The target was eL30, a protein of the large ribosomal subunit. Its binding site consisted mainly of helices and neighboring loops, and the binder was an antibody Fv.

Target sequence: MAPKTNKSADSINARLALVMKSGKYNIGYNSTLNSLRSGKSKLVIISSNCPPLKKSELEYYAMLSQTQVHHFSGTNRELGNACGKYFSICTLGITDAGDSDIIPSH

Starting design: VH: QVQLVQSGAEVKKPGASVKVSCKASGYTSTDYSMNWMRQAPGQGLEWMGWIRSGTGIATYADKFQGRVTFTLDTSISTAYMELSRLRSDDTAVYYCARFDLLLDPRGDYWGQGTLVTVSS VL: DVVMTQSPLSLPVTLGQPASISCRSSQSLEDEDGDSLLHWYLQKPGQSPQLLIYLASNRASGVPDRFSGSGSGTDFTLKISRVEAEDVGVYYCMQWMYEPHTFGQGTKLEIK

Predicted starting complex, target first:
Amino acid sequence: MAPKTNKSADSINARLALVMKSGKYNIGYNSTLNSLRSGKSKLVIISSNCPPLKKSELEYYAMLSQTQVHHFSGTNRELGNACGKYFSICTLGITDAGDSDIIPSH
Amino acid sequence: QVQLVQSGAEVKKPGASVKVSCKASGYTSTDYSMNWMRQAPGQGLEWMGWIRSGTGIATYADKFQGRVTFTLDTSISTAYMELSRLRSDDTAVYYCARFDLLLDPRGDYWGQGTLVTVSS
Amino acid sequence: DVVMTQSPLSLPVTLGQPASISCRSSQSLEDEDGDSLLHWYLQKPGQSPQLLIYLASNRASGVPDRFSGSGSGTDFTLKISRVEAEDVGVYYCMQWMYEPHTFGQGTKLEIK
């Protein structure tokens, strides 16, 4: 294993994996958008290469529903991998974080 | 180059447990998935589940839930698969494999396989 | 569970001739981006499986161009344009869209 840094175990990837195990979520643009429109999303995660029009629309509806947006630093392939999937994910809508602390306190 | 080297063949009686090791060398990342598959003699491949090295979180196929445990010892770069309450139909070659297809187009990496024989 | 059905299960081929293997899934393997999460593996005698084709149609590193994959959704095909002696083994399709990830039954390719 590579050497641990003081923040590797608390990475966004670890928090996402826990959401996927114990939480509730919507994978993909359409289901996430529908969840935002119905006010069910608590956090939206958008990949770095999400098409600009889709990203803008997601940001708009997240603003209207006062839902936080996290801009994931990796590509849709990297976000898919972070979620334990072997397919690309451009957008993830989290409706229940489960045991994860990924949803920040304000 | 990533290499996965598994522990040697084992012979077990029904009801016992087996623990297969899979040592990784030539590390390519700090966070990877280790999958476990098995192949009964003369039969096809079966996915048993996986463990993510960065989180330690394991996922098990329903068929094996409750009988299999995946663990990691990151200090020696070794993954383990322990299968309990063995039956004769658990006789198979067990493989560990690292799959990074979306992030690394060079392919996947498989261990050499470990034959576990369960005989009454 | 998603059932992966391969055809044929046994495939004797004359050297230099083409070969074709079919794989059908019980559910669509297509994601929102249009990629099909279907991979092809070859297990040569006495060896671990090795990846040939990923995402239905992409050749893995080092795989000769005589291997090609096609299809989407539920129906997939692996083709070998000219079979060579080193191609002997068992070919598996595997789906990576749904857990548990599942393999086809395998297609044993033999030289006549």
């Amino acid at each position: 294993m590579a050497p641990k840094t003081n923040k590797s175990a608390d990475s966004i990837n670890a928090r996402l994996a826990l959401v996927m195990k114990s939480g509730k979520y919507n994978i993909g643009y359409n289901s996430t958008l529908n969840s935002l429109r119905s006010g069910k999303s608590k956090l939206v995660i958008i990949s770095s290469n999400c098409p600009p029009l889709k990203k803008s629309e997601l940001e708009y509806y997240a603003m209207l529903s006062q839902t936080q947006v996290h801009h994931f630093s990796g590509t849709n392939r990297e976000l898919g991998n972070a979620c334990g999937k072997y397919f690309s994910i451009c957008t993830l809508g989290i409706t229940d974080a489960g045991d994860s602390d990924i949803i920040p306190s304000h | 180059q990533v290499q996965l080297v598994q522990s040697g063949a084992e012979v077990k009686k029904p009801g016992a447990s087996v623990k297969v090791s899979c040592k990784a060398s030539g590390y390519t990342s700090t966070d990877y998935s280790m999958n476990w598959m098995r192949q009964a003699p003369g039969q096809g491949l079966e996915w048993m589940g996986w463990i993510r090295s960065g989180t330690g979180i394991a996922t098990y196929a329903d068929k094996f839930q409750g009988r299999v445990t995946f663990t990691l010892d990151t200090s020696i770069s070794t993954a383990y698969m322990e299968l309990s309450r063995l039956r004769s139909d658990d006789t198979a070659v067990y493989y560990c494999a690292r799959f990074d297809l979306l992030l690394d187009p060079r392919g996947d990496y498989w261990g050499q396989g470990t034959l576990v024989t369960v005989s009454s | 569970d998603v059932v992966m059905t391969q055809s044929p299960l046994s495939l004797p081929v004359t050297l230099g001739q083409p070969a074709s293997i079919s794989c059908r899934s019980s559910q669509s393997l297509e994601d929102e981006d249009g990629d099909s999460l279907l991979h092809w593996y070859l297990q040569k005698p006495g060896q671990s499986p090795q990846l040939l084709i990923y995402l239905a149609s992409n050749r893995a590193s080092g795989v000769p161009d005589r291997f090609s994959g096609s299809g989407s959704g539920t129906d997939f095909t692996l083709k070998i344009s000219r079979v060579e002696a080193e191609d002997v083994g068992v070919y598996y399709c595997m789906q990576w869209m749904y857990e548990p990830h599942t393999f086809g039954q395998g297609t044993k390719l033999e030289i006549k």

Binder residues carry the prefix H: (heavy chain) or L: (light chain), and unprefixed residues belong to the target. Numbering is sequential along each chain and follows no antibody scheme. All structures and effects were computed, and none was measured experimentally.

At the start, H:Ser33, H:Asn35, H:Phe99, H:Leu102 and L:Trp96 surrounded the loop residue Tyr86, while the adjacent Phe87 lay mostly against the light chain. Each trial modified the best design so far, termed the template.

## Trial 1

H:Arg52→Tyr and H:Ser53→Ala were made in CDR-H2. The arginine had hydrogen-bonded to the backbone of Asn81 and Ala82, whereas the serine had no stable contact. Judged against the template, the pair conferred diminished predicted binding. The variant could not be placed reliably, so loss of the arginine's bonds was only a possible cause.

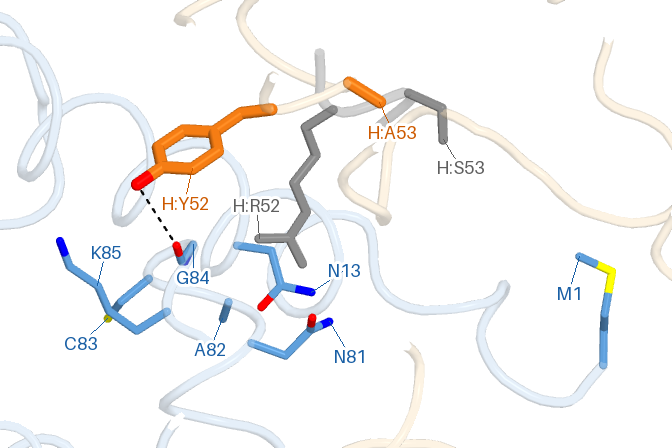
H:Arg52→Tyr and H:Ser53→Ala with Asn81 and Ala82, showing old side chains in gray, new ones in orange and target residues in blue. Here and below, any dashes link polar atoms that lie close in one sampled model; the discussion ignores those that don't recur across predictions.

## Trial 2

H:Ile57→Val (CDR-H2) and L:Glu32→Asp (CDR-L1) each removed one carbon. The isoleucine had rested on Ala17, and the glutamate had touched Gly28 and bonded to the Tyr29 backbone. The computed effect on binding was negative. No dependable structure emerged, although the shorter side chains may have fallen short of their partners.

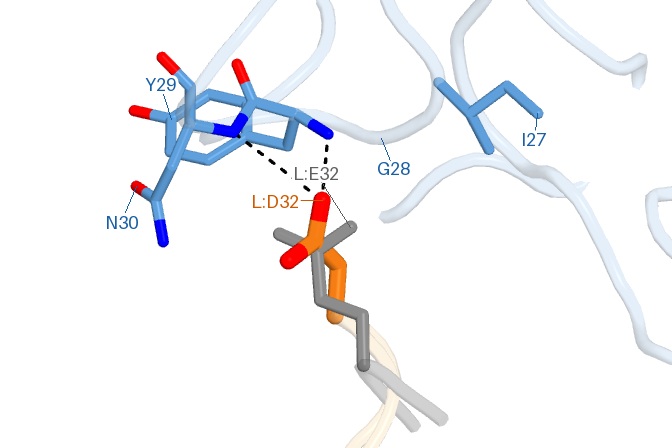
L:Glu32→Asp with Gly28 and Tyr29.

## Trial 3

H:Tyr32→Asn (CDR-H1) and H:Ser53→Asp replaced two residues without persistent target contacts. The modelled complex was likely looser than with the template. Its geometry was uncertain, and the contacts offered no explanation.

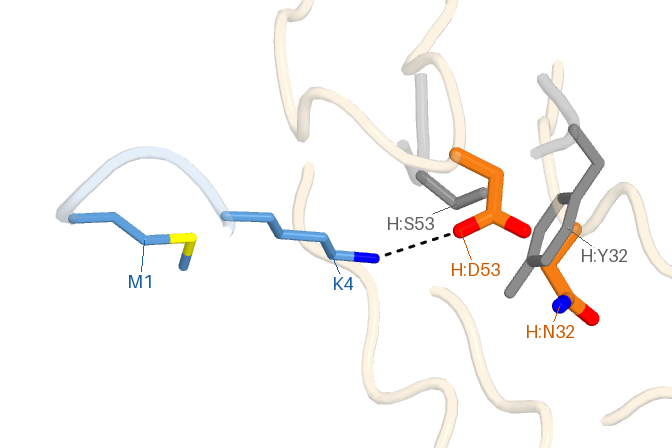
H:Tyr32→Asn and H:Ser53→Asp with Met1 and Lys4.

## Trial 4

H:Leu103→Phe (CDR-H3) was evaluated with L:Asp31→Gly (CDR-L1). The leucine had grazed Arg77, and the aspartate had lain against Phe87. The result was predicted to be a looser binder than the template. With its placement unresolved, added aromatic bulk and a lost Phe87 contact were both plausible causes.

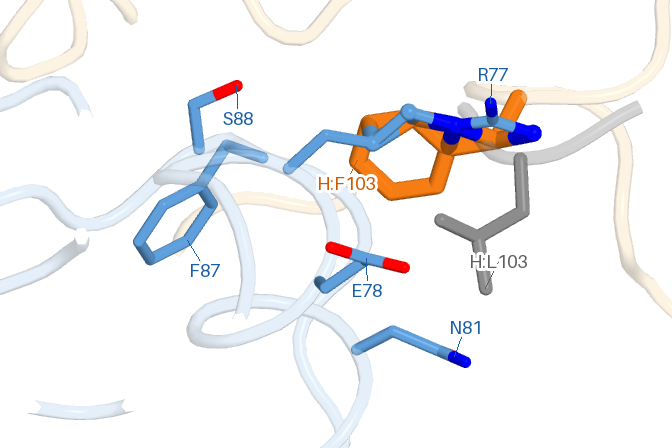
H:Leu103→Phe with Arg77, Glu78 and Asn81.

## Trial 5

H:Ser33→Glu replaced a CDR-H1 hydrogen-bond partner of Tyr86, and H:Leu103→Tyr replaced the leucine bordering Arg77. Relative to the template, these substitutions reduced predicted binding. No trustworthy arrangement was obtained. Either a negative charge beside Tyr86 or a ring beside Arg77 may have fitted poorly.

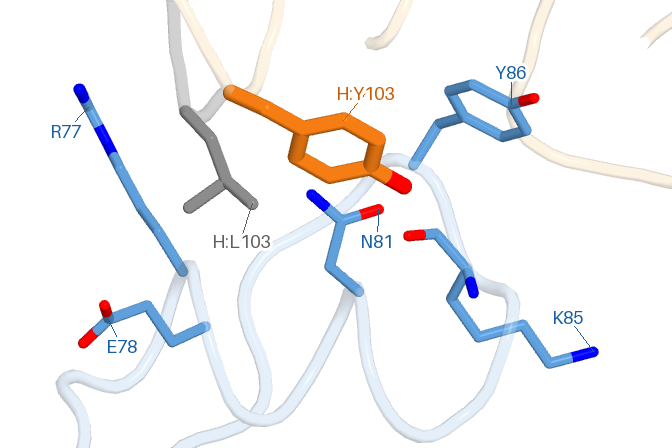
H:Leu103→Tyr with Arg77, Glu78 and Asn81, the variant overlaid on the earlier design's pose.

## Trial 6

L:Leu37→Ile (CDR-L1) and L:Trp96→Leu (CDR-L3) altered residues that had contacted Phe87 and Tyr86, respectively. The predicted effect on binding was strongly positive, and the variant became the template. L:Ile37 reached both rings, L:Leu96 stayed against Tyr86, and L:Asp33 gained a hydrogen bond to Asn76. Removing the bulky indole may have let the light chain settle around the aromatic pair, but neither substitution was tested alone.

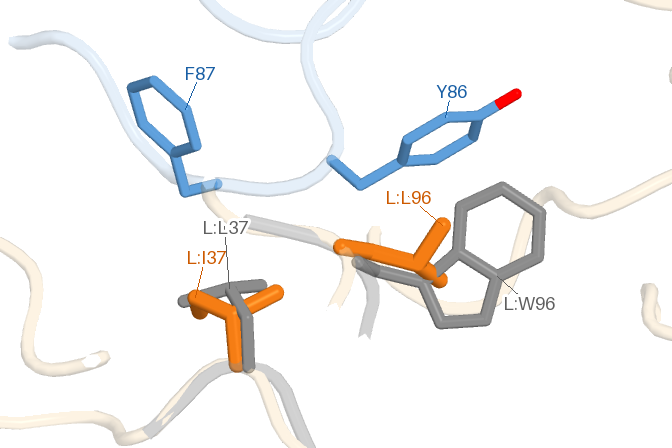
L:Leu37→Ile and L:Trp96→Leu with Tyr86 and Phe87.

## Trial 7

H:Leu102→Lys introduced a charge at a CDR-H3 position nestled among Arg77, Tyr86 and Phe87. The computed complex was likely looser than with the template. The lysine only brushed Arg77 and Asn81, and H:Leu103 lost its packing against Asn81, although H:Arg52 gained a bond to the Ala82 backbone. A cation probably suited neither the nonpolar packing nor the positive charge of Arg77.

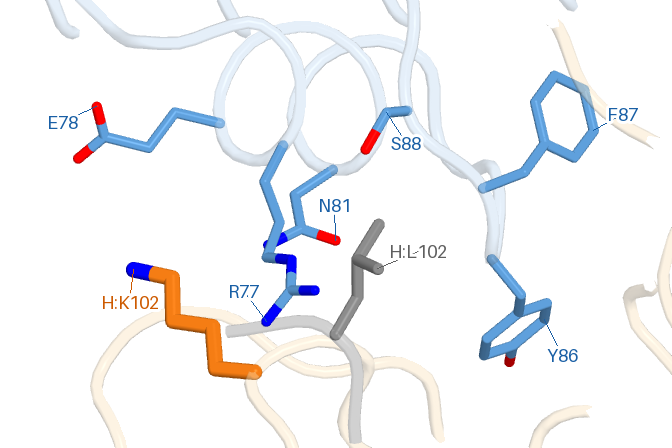
H:Leu102→Lys with Arg77, Tyr86 and Phe87.

## Trial 8

H:Thr59→Ser (CDR-H2) was evaluated with H:Leu102→Ile. The threonine had skimmed Lys21, and the leucine had contacted Arg77, Tyr86 and Phe87. The variant was predicted to bind about as tightly as the template, which was retained. H:Ile102 kept all three partners, suggesting that either aliphatic shape could serve. H:Ser59 made no lasting contact, H:Trp50 lost its packing against Gly84, and H:Asp31 gained a hydrogen bond to Asn13.

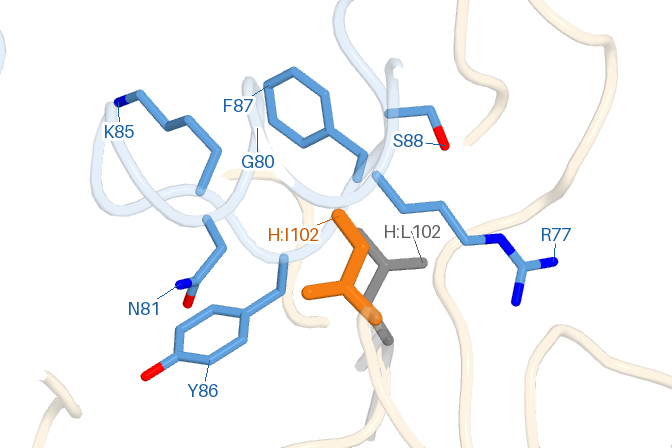
H:Leu102→Ile with Arg77, Tyr86 and Phe87.

## Trial 9

L:Asp31→Asn and L:Glu32→Trp removed two CDR-L1 charges, the first beside Phe87 and the second at Gly28 and the Tyr29 backbone. Judged against the template, they conferred greatly diminished predicted binding. L:Asn31 still met Phe87, while L:Trp32 bonded to the Ile27 backbone and lay across Ile27, Gly28 and Phe87. The added packing apparently could not make up for the lost charges or the Tyr29 bond.

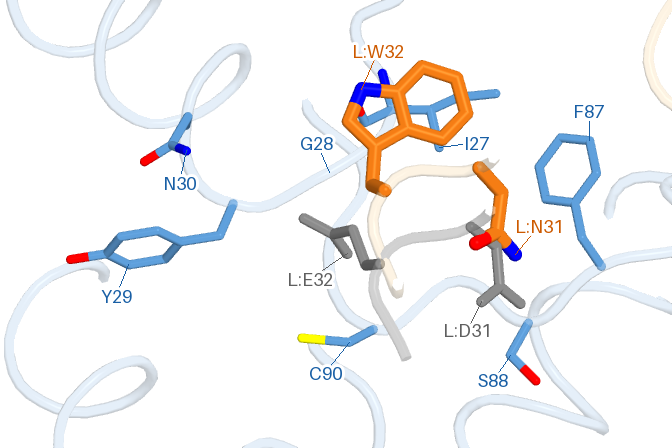
L:Asp31→Asn and L:Glu32→Trp with Ile27, Gly28, Tyr29 and Phe87.

## Trial 10

H:Thr55→Ser removed a methyl group from a CDR-H2 residue resting on Ala14. The modelled effect on binding was positive, and the substitution was carried forward. The serine kept the Ala14 contact, and H:Asp31 gained a hydrogen bond to Asn13. The smaller residue may have eased the fit, but the new bond was an incomplete explanation, having also appeared in the neutral trial 8.

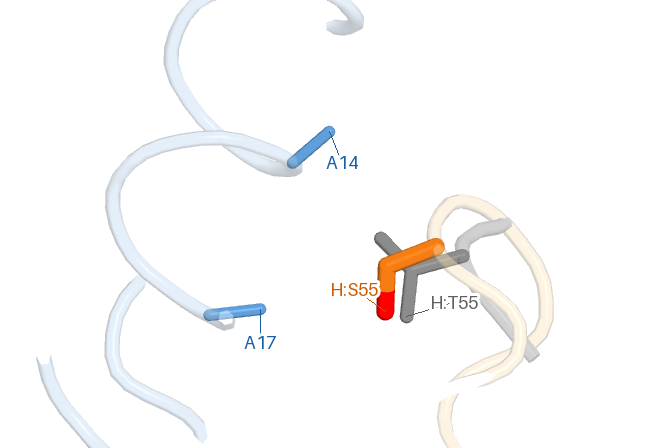
H:Thr55→Ser with Ala14 and Ala17.

## Trial 11

H:Arg52→Leu was combined with H:Leu102→Lys. The arginine had lain against Asn81 and bonded to its backbone, and the leucine had met Arg77, Tyr86 and Phe87. The predicted complex was likely looser than with the template. The binder shifted, leaving H:Leu52 just touching Ala17 and H:Lys102 just touching Asn81. H:Ser33 bonded to Tyr86 and H:Leu101 engaged Asn81, but the Asn13 bond and the packing of H:Leu103 against Glu78 and Asn81 disappeared. The new contacts seemingly did not offset those lost.

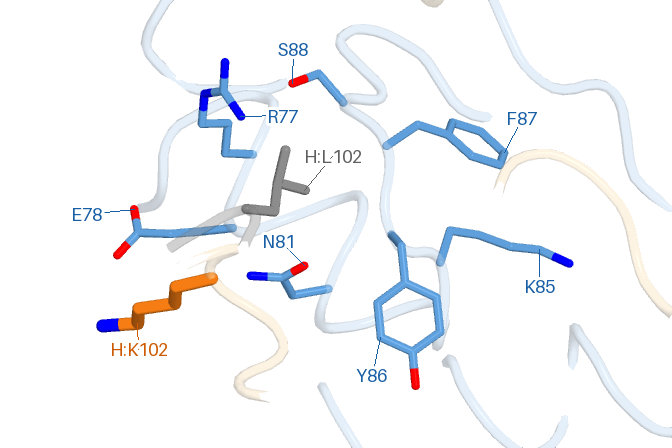
H:Leu102→Lys with Arg77, Asn81, Tyr86 and Phe87.

## Trial 12

H:Arg52→Lys and H:Thr59→Asp replaced the arginine engaging Asn81 and the threonine at the edge of Lys21. The resulting design was computed to be a looser binder than the template. H:Lys52 kept the backbone bond to Asn81 without the packing, and H:Asp59 formed no salt bridge with Lys21. An amine may have been an incomplete replacement for the flat guanidinium group, though the aspartate could also have contributed.

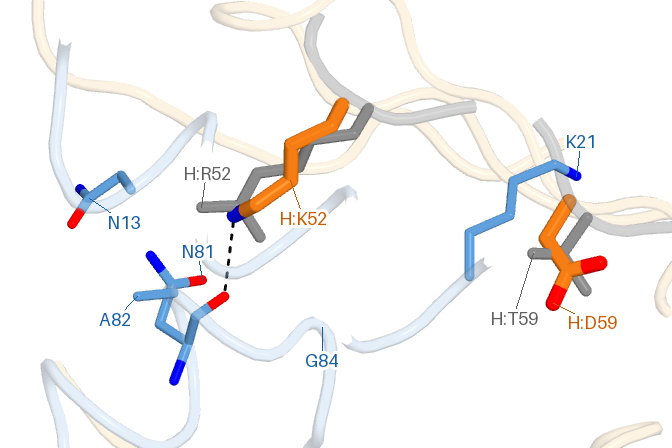
H:Arg52→Lys and H:Thr59→Asp with Lys21 and Asn81.

## Trial 13

H:Ser33→Val and L:Glu32→Asn changed a serine that by then only grazed Tyr86 and the glutamate engaging Gly28 and Tyr29. Compared with the template, the pair weakened predicted binding. H:Val33 remained marginal, L:Asn32 merely brushed Ile27 and Gly28, and H:Arg52 lost its packing against Asn81. The missing Tyr29 bond was a plausible cause, consistent with trial 9.

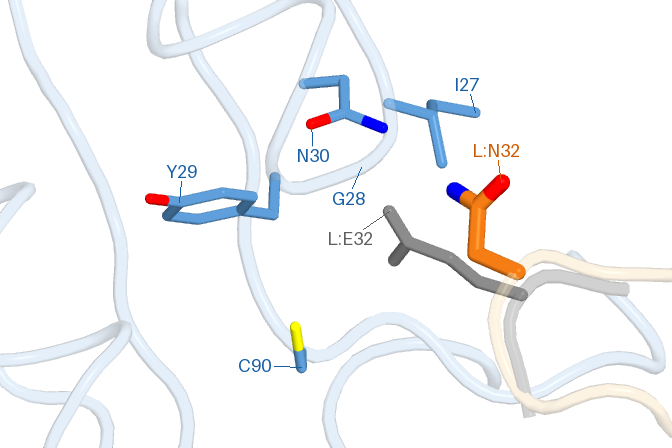
L:Glu32→Asn with Ile27, Gly28 and Tyr29.

## Trial 14

H:Arg52→His alone replaced the arginine bonded to the Asn81 backbone. Its predicted effect on binding was negative. The histidine lay against Ala17 instead, and H:Leu103 lost its packing against Arg77 and Asn81, while H:Leu101 gained contact with Tyr86. Histidine was probably too short to donate a hydrogen bond to the same backbone.

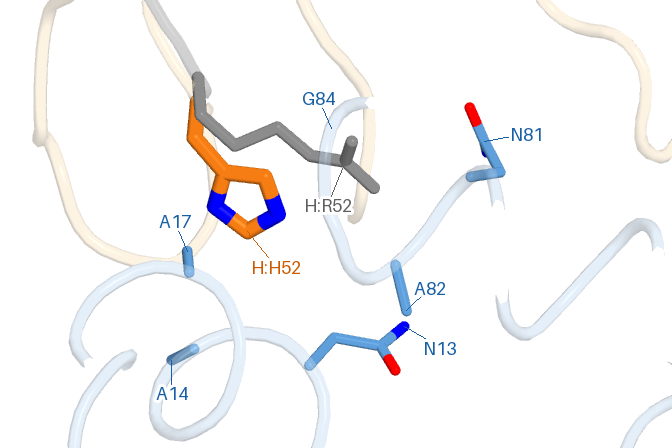
H:Arg52→His with Ala17, Asn81 and Ala82.

## Trial 15

H:Leu103→Tyr was examined alone, in a template whose leucine spanned the helical residues Arg77, Glu78 and Asn81. The modelled complex was likely looser than with that template. The tyrosine retained only Arg77, and the contacts of H:Asp31 with Asn13 and H:Ser55 with Ala14 were lost. A rigid ring appeared to fit this helix less well than leucine, in keeping with trials 4 and 5.

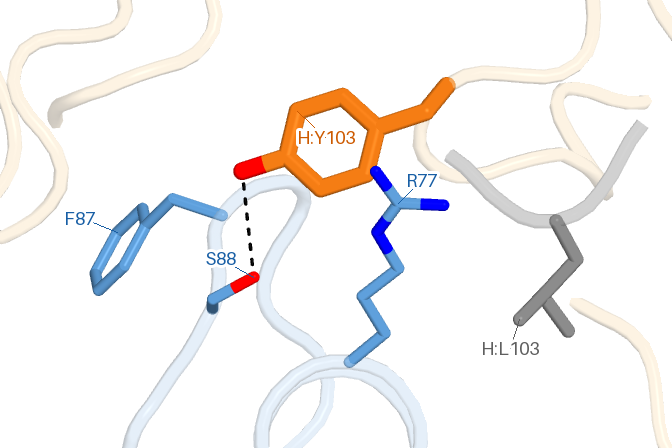
H:Leu103→Tyr with Arg77, Phe87 and Ser88, the old binder overlaid on the new pose.

## Trial 16

H:Leu103→Gln was evaluated with L:Asp33→Leu (CDR-L1). The original residues had covered Arg77, Glu78 and Asn81 and hydrogen-bonded to Asn76, respectively. The variant was predicted to bind more loosely than the template. H:Gln103 scarcely reached Arg77, L:Leu33 only skimmed Asn76 and Ser88, and H:Leu102 lost its packing against Arg77. Both new residues may have been mismatched, one polar at a packing site and the other unable to hydrogen-bond through its side chain.

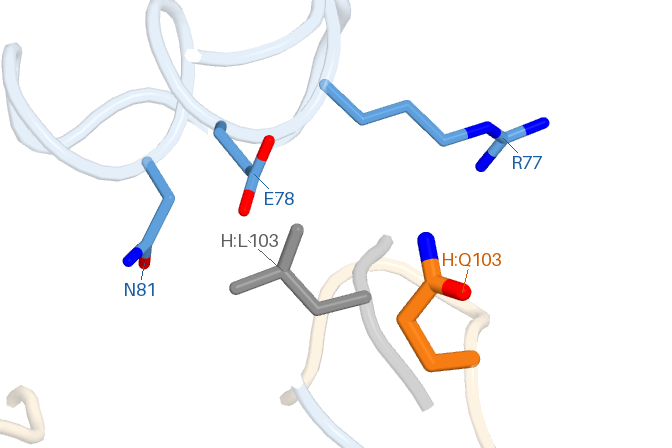
H:Leu103→Gln with Arg77, Glu78 and Asn81.

## Trial 17

H:Ser33→Lys and H:Phe99→Leu (CDR-H3) altered two neighbors of Tyr86, which the serine had grazed and the phenylalanine had pressed against. Judged against the template, they conferred improved predicted binding, and both were kept. H:Lys33 lay along Gly84 and Tyr86 and bonded to the Gly84 backbone, while H:Leu99 maintained contact with Tyr86. H:Arg52 exchanged its Asn81 packing for a bond to the Ala82 backbone, and H:Ser55 lost its packing against Ala14. The smaller leucine may have made room for the long lysine, but their contributions were not separated.

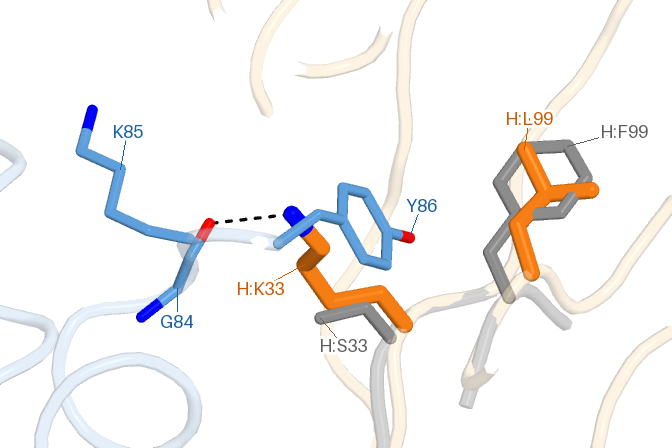
H:Ser33→Lys and H:Phe99→Leu with Gly84, Lys85 and Tyr86.

## Final design and interface preferences

The best design combined L:Leu37→Ile, L:Trp96→Leu, H:Thr55→Ser, H:Ser33→Lys and H:Phe99→Leu. Its predicted binding was far better than that of the starting design, and its interface was modelled with confidence.

Final design: VH: QVQLVQSGAEVKKPGASVKVSCKASGYTSTDYKMNWMRQAPGQGLEWMGWIRSGSGIATYADKFQGRVTFTLDTSISTAYMELSRLRSDDTAVYYCARLDLLLDPRGDYWGQGTLVTVSS VL: DVVMTQSPLSLPVTLGQPASISCRSSQSLEDEDGDSILHWYLQKPGQSPQLLIYLASNRASGVPDRFSGSGSGTDFTLKISRVEAEDVGVYYCMQLMYEPHTFGQGTKLEIK

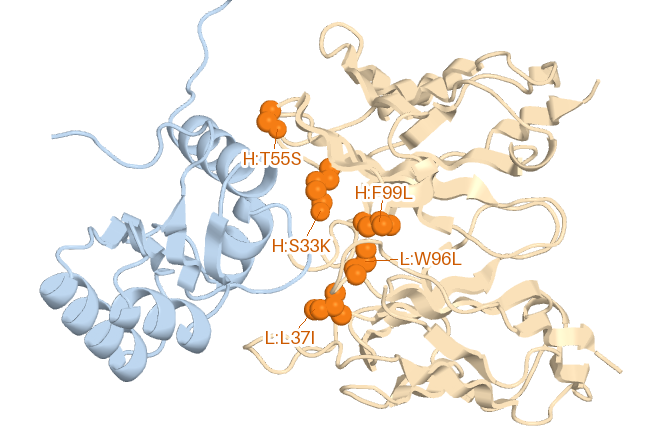
The final complex, with the target in pale blue, the binder in pale orange and side chains differing from the start as orange spheres.

The predictions favored a largely aliphatic enclosure for Tyr86 and Phe87, formed by H:Leu99, H:Leu102, L:Ile37, L:Leu96 and L:Met97, with L:His101 also touching Tyr86 and H:Asn35 hydrogen-bonding to it. Branched nonpolar side chains likewise suited the helices, where H:Leu103 covered Arg77, Glu78 and Asn81, and H:Ile57 covered Ala17, Leu18 and Lys21. The small H:Ser55 was preferred to threonine.

Around this core, the predictions favored long hydrogen-bond donors directed at the target backbone, namely H:Arg52 at Asn81 and Ala82, and H:Lys33 at Gly84. They also favored an acidic CDR-L1. In the final model, L:Asp31 bonded to Ser88, L:Glu32 to the backbone of Tyr29 and Cys90, and L:Asp33 to Asn76 and Ser88, while L:Asp35 formed a salt bridge with Arg77. On the heavy chain, H:Asp31 added a bond to Asn13.

The clearest changes to avoid, each computed in isolation, were H:Leu102→Lys, H:Leu103→Tyr and H:Arg52→His. Less directly, the paired substitutions argued against other replacements of H:Arg52 and against shortening or neutralizing the acidic side chains of CDR-L1.